Scientist: This site on a gammaproteobacterial DUF2288 domain-containing protein mixes oily side chains with charged ones. How does a minibinder cover the first kind without stranding the second away from water?

The target is: MGDDESLGHRERLNLETGRISWDELARFFARGVVIHVAAGMDLVEVAECLSRDDVPTLEGWLNAGRVARASDDDARAWTAANTEFWCVVVAPWVVVQELDPEQAAEVTPAGAPIAAG

The 86-residue starting binder is: MSIEELIKKLEELSKGKSKEELKKIEEENKYLIEGLLEAIKKAKEYPEEDREEAATNLMAGIYLEWVSKGISYKDLKEFIKEELNQ

Colleague: Mainly through helix 3, helped by helix 4. Every structure and outcome here comes from computed models of the complex, not from measurement.

Scientist: On helix 3, binder Leu64 rests against target Ile35, Leu62, Ala68 and Arg69. What does L64Y do?

Colleague: Predicted affinity is much lower, and the mutant has no reliable placement. Tyrosine's hydroxyl may be hard to accommodate in this largely nonpolar patch.

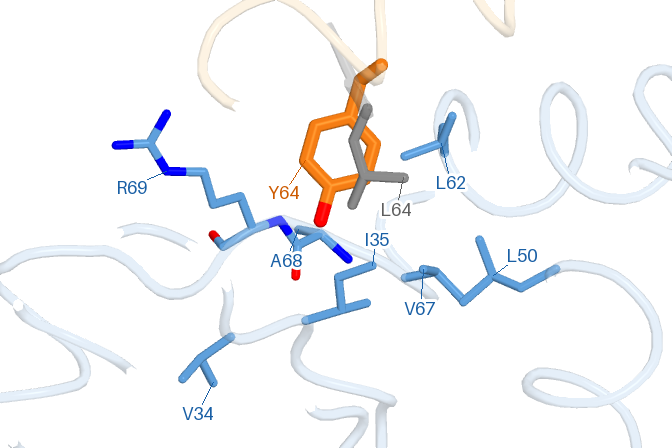
L64Y, with the old side chain gray, the new one orange, and target residues including Ile35, Leu62, Ala68 and Arg69 blue. Only one of the repeated predictions is pictured each time, with dashes for its possible hydrogen bonds; the text counts only contacts that most of the models share.

Scientist: Binder Ser72, in a loop, just grazes target Asp53 and Val55. What about S72Q?

Colleague: That mutant is far less likely to bind, by the model. No convincing complex forms, perhaps because the loop needs a small residue, though such light contacts hardly explain it.

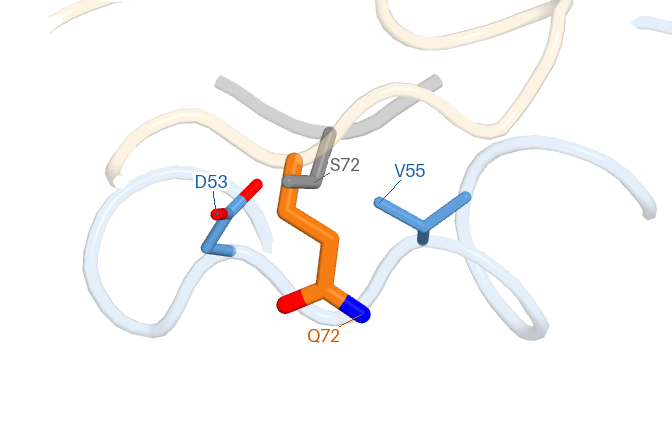
S72Q beside target Asp53 and Val55.

Scientist: Binder Glu65, on helix 3, makes a salt bridge with target Arg69. How does E65L fare?

Colleague: It is predicted to be strongly deleterious. The docking becomes uncertain, plausibly because leucine offers the arginine no opposite charge.

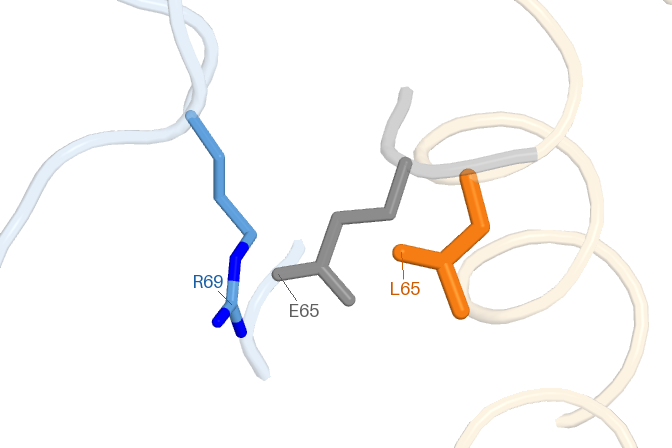
E65L beside target Arg69.

Scientist: And I62N? Binder Ile62, also on helix 3, has no consistent contact with the target.

Colleague: Predicted affinity is higher, so this mutant replaces the start as the baseline. Asn62 hydrogen-bonds to target Arg69, while binder Tyr63 gains a hydrogen bond to target Asp53 and contact with target Leu58. An amide probably suits the arginine's surroundings better than a hydrocarbon does.

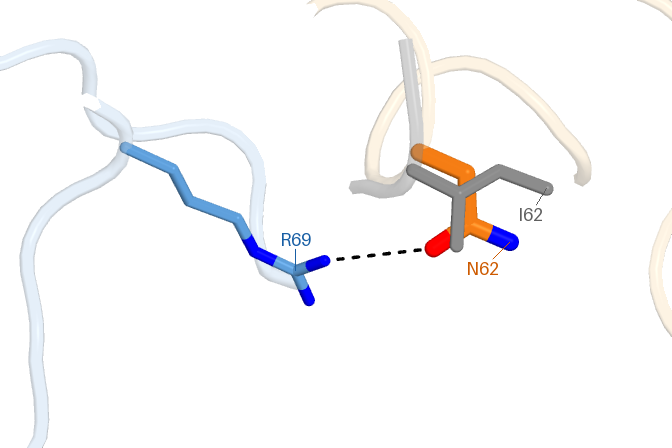
I62N with target Arg69.

Scientist: What if L64N puts an amide where binder Leu64 meets target Ile35, Leu62, Ala68 and Arg69?

Colleague: By the model, it is much less likely to bind, with no dependable arrangement. Asparagine is near leucine's size, so the cost of burying a polar group is the likely cause.

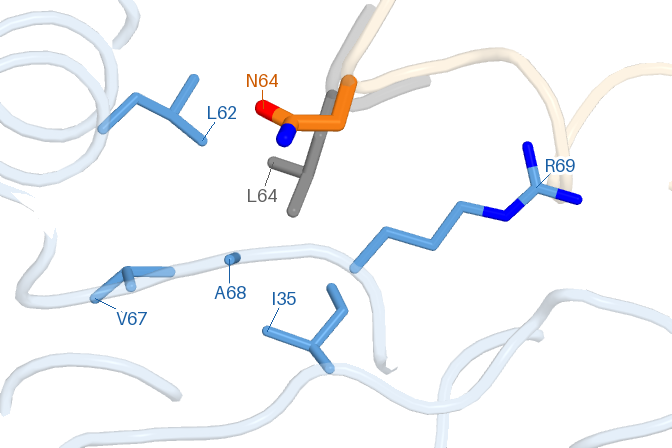
L64N among target Ile35, Leu62, Ala68 and Arg69.

Scientist: Binder Tyr63, on helix 3, now touches target Leu50, Leu58 and Trp93 and hydrogen-bonds to Asp53. What happens with Y63I?

Colleague: Predicted affinity falls sharply, and the binder's position is unresolved. A shorter, branched side chain presumably cannot span the surface that the ring covers.

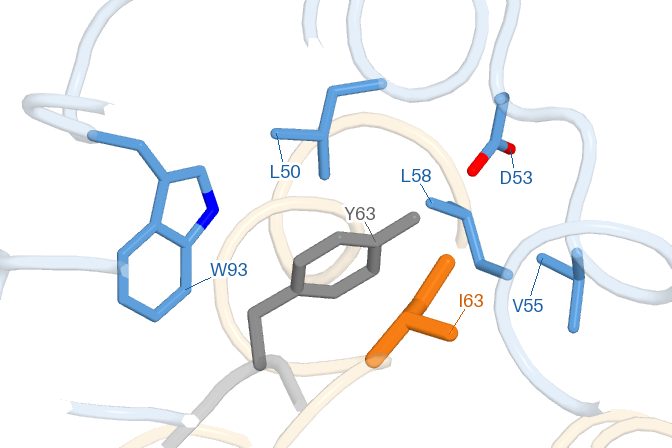
Y63I near target Leu50, Asp53, Leu58 and Trp93.

Scientist: On helix 4, binder Tyr73 leans on target Asp53 and Trp93, with a backbone hydrogen bond to Asp53. What about Y73L?

Colleague: The edit is predicted to be beneficial and joins I62N in the baseline. Leu73 keeps the backbone bond and the Trp93 contact but stops packing against Asp53, and binder Tyr63 loses touch with target Leu58. Leucine may fit more comfortably, but the contacts don't explain the gain.

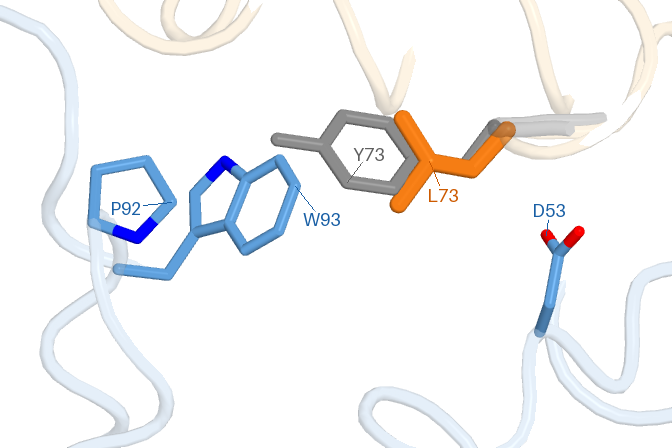
Y73L near target Asp53, Pro92 and Trp93.

Scientist: E65R reverses the charge of binder Glu65, the partner of target Arg69. What follows?

Colleague: The mutant is far less likely to bind, by the model. It finds no settled position, as one might expect if the two arginines repel.

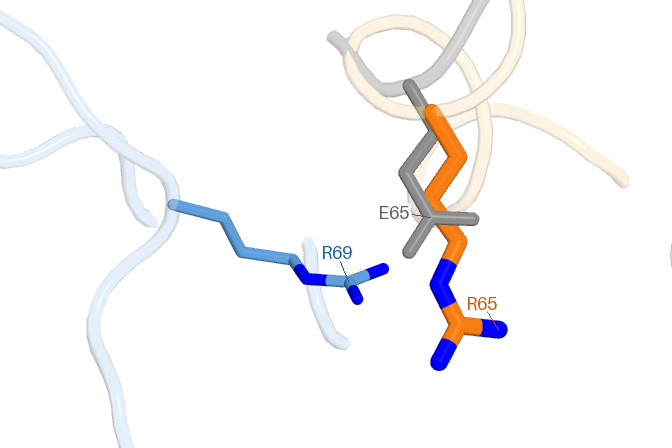
E65R beside target Arg69.

Scientist: Y63H changes the ring of binder Tyr63, which contacts target Leu50 and Trp93 and bonds to Asp53. How does it do?

Colleague: It is predicted to be highly deleterious, leaving no trustworthy complex. Histidine's smaller, more polar ring probably covers those hydrophobic neighbours poorly.

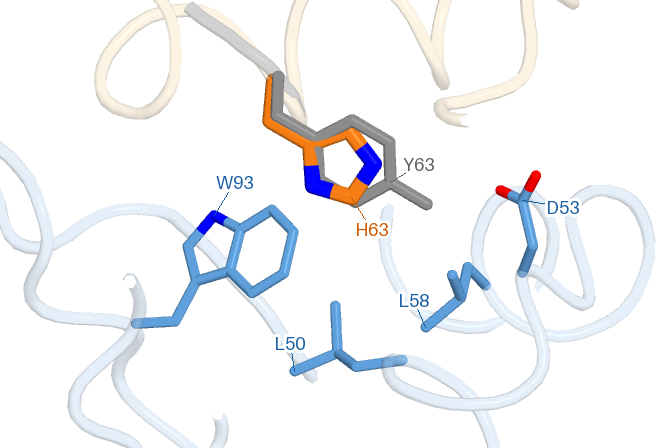
Y63H with target Leu50, Asp53, Leu58 and Trp93.

Scientist: Over on helix 1, binder Leu13 makes no lasting target contact. What does L13K do?

Colleague: This mutant is more likely to bind, by the model, and becomes the baseline. Lys13 forms a salt bridge with target Glu59, so its long, positive side chain seems to extend the interface.

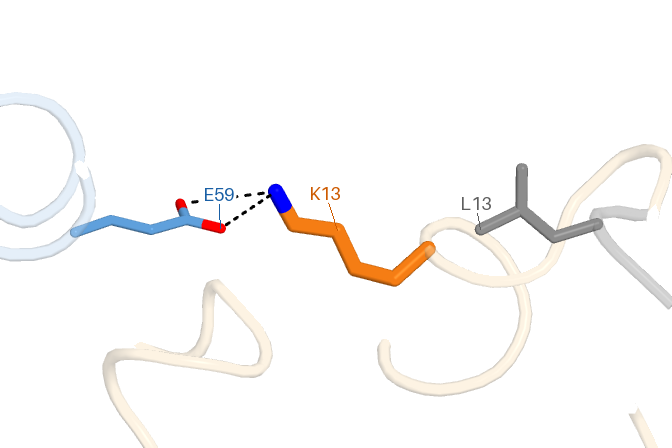
L13K with target Glu59.

Scientist: Back at binder Leu64, against target Ile35, Leu62, Ala68 and Arg69, what about L64F?

Colleague: It is predicted to be neutral, and leucine stays. Phe64 keeps target Ile35, Leu62 and Ala68, trading Arg69 for target Val67. The patch apparently accepts a ring, which points to the hydroxyl as tyrosine's problem, although that edit was made on a different baseline.

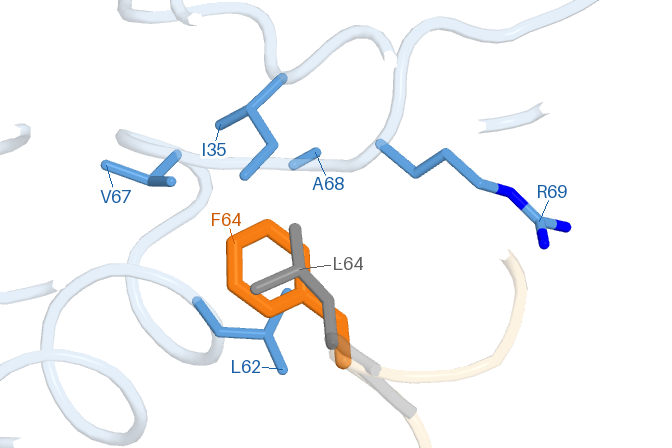
L64F among target Ile35, Leu62, Val67, Ala68 and Arg69.

Scientist: And L64D, putting an acid among those same neighbours of binder Leu64?

Colleague: Predicted affinity is far lower, with no clear binding mode. Stripping water from a carboxylate probably costs more than nearby target Arg69 can repay.

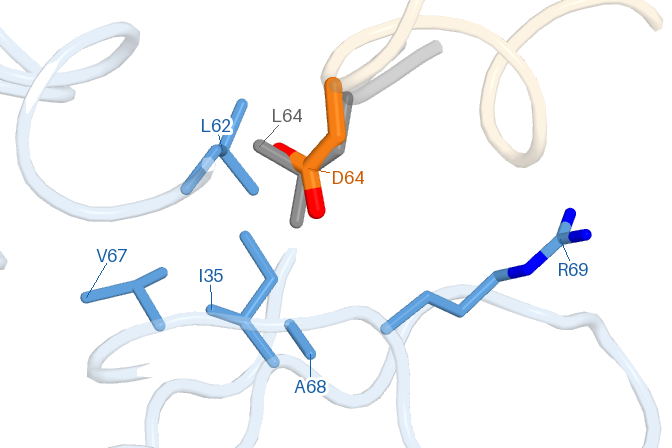
L64D near target Ile35, Leu62, Ala68 and Arg69.

Scientist: Binder Asn57, on helix 3, only brushes target Pro92. How does N57H compare?

Colleague: Predicted affinity is about the same, so the baseline stands. His57 sits against Pro92, but that contact seems to add little.

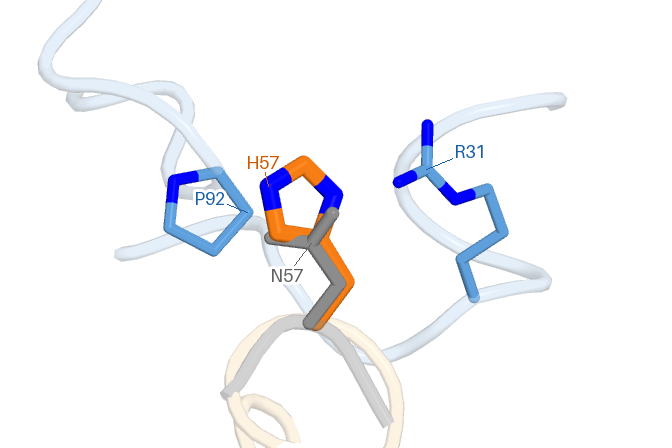
N57H near target Arg31 and Pro92.

Scientist: In this baseline, binder Tyr63 contacts target Leu50 and Trp93, without the Asp53 bond. What does Y63W give?

Colleague: A mutant much less likely to bind, by the model. Trp63 keeps those neighbours and adds target Leu58, so the contacts don't account for the loss. The larger ring may strain the fit.

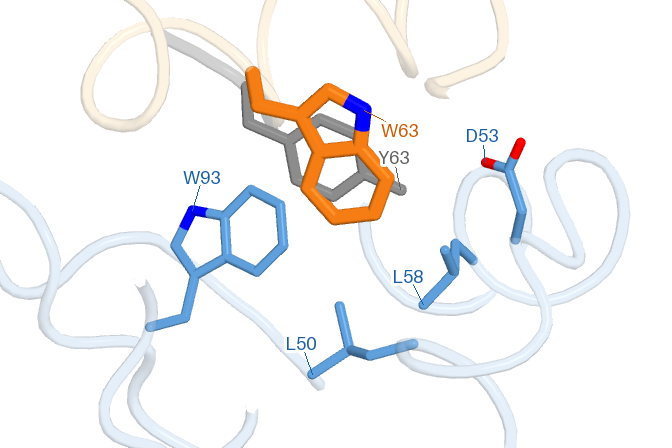
Y63W among target Leu50, Asp53, Leu58 and Trp93.

Scientist: L64E puts a longer acid where binder Leu64 touches target Ile35, Leu62, Ala68 and Arg69. What is the result?

Colleague: The edit is predicted to be severely deleterious, and the binder cannot be placed with confidence. Extra reach apparently does not offset burying a charge.

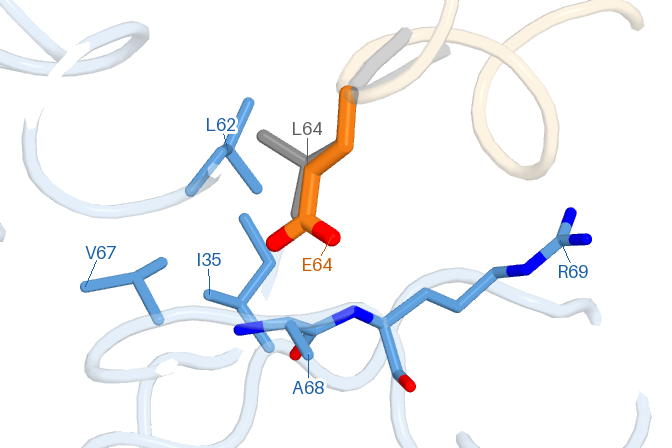
L64E with target Ile35, Leu62, Ala68 and Arg69.

Scientist: What about E65W, at binder Glu65's salt bridge to target Arg69?

Colleague: Predicted affinity is much lower. Trp65 only skims Arg69, and a new backbone-to-backbone hydrogen bond between binder Gly61 and target Gly32 does not compensate. As with leucine and arginine here, losing the charge pair is the likely cause.

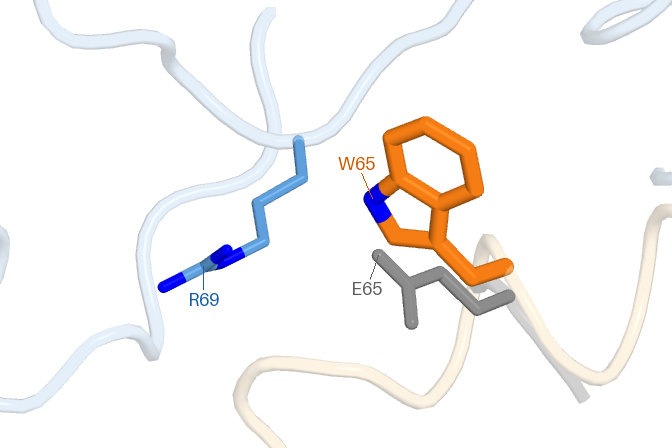
E65W beside target Arg69.

Scientist: And N57W, where binder Asn57 lightly touches target Pro92?

Colleague: It is predicted to be neutral and is not carried forward. Trp57 lies against Pro92 as histidine does, suggesting that covering this proline further offers little.

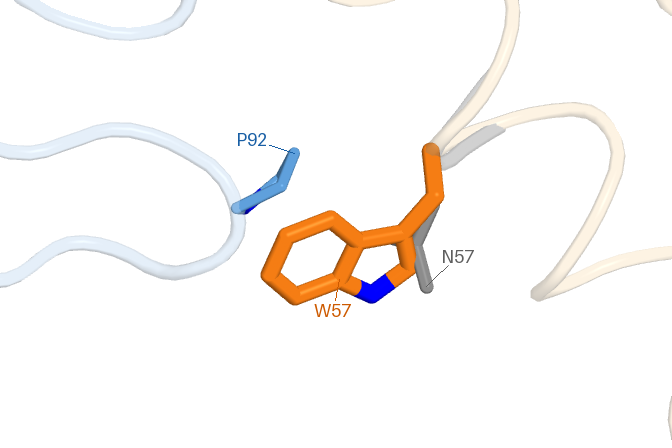
N57W beside target Pro92.

Scientist: Which design ranks highest overall?

Colleague: The one combining L13K, I62N and Y73L. Its modelled interface is confident, and its predicted affinity is far higher than the start's.

Its sequence is: MSIEELIKKLEEKSKGKSKEELKKIEEENKYLIEGLLEAIKKAKEYPEEDREEAATNLMAGNYLEWVSKGISLKDLKEFIKEELNQ

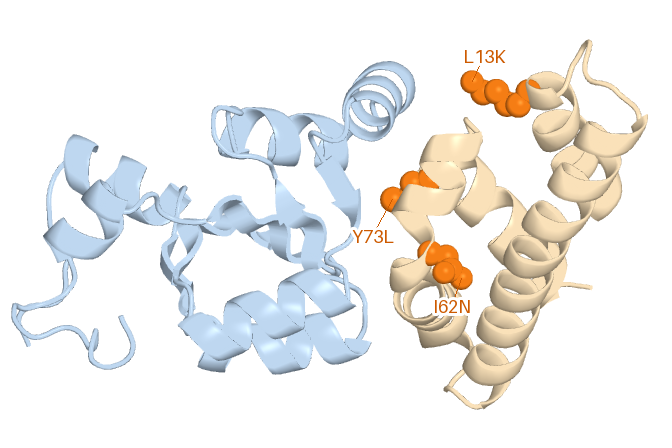
The whole final complex, with the target pale blue, the binder pale orange and side chains that differ from the start as orange spheres.

Scientist: So what does this target want from a binder?

Colleague: The predictions favor a closely fitted hydrophobic face on helix 3. Binder position 63 prefers tyrosine against target Leu50 and Trp93, and position 64 takes leucine or phenylalanine against target Ile35, Leu62 and Ala68. Binder Ala60 and Val67 add packing, and binder Ala60, Gly61 and Lys74 make backbone hydrogen bonds, though no edit tests these residues.

Around that face, they favor complementary charges: binder Glu65 for target Arg69, and binder Lys13 for target Glu59. Leucine is preferred to tyrosine at binder position 73, beside target Trp93. Asparagine is preferred to isoleucine at 62, although its hydrogen bond does not persist in the final model.

On the binder, they argue against polar or charged groups at 64, isoleucine, histidine or tryptophan at 63, losing the acid at 65, and glutamine at 72. Rings at 57 add contact without raising predicted affinity.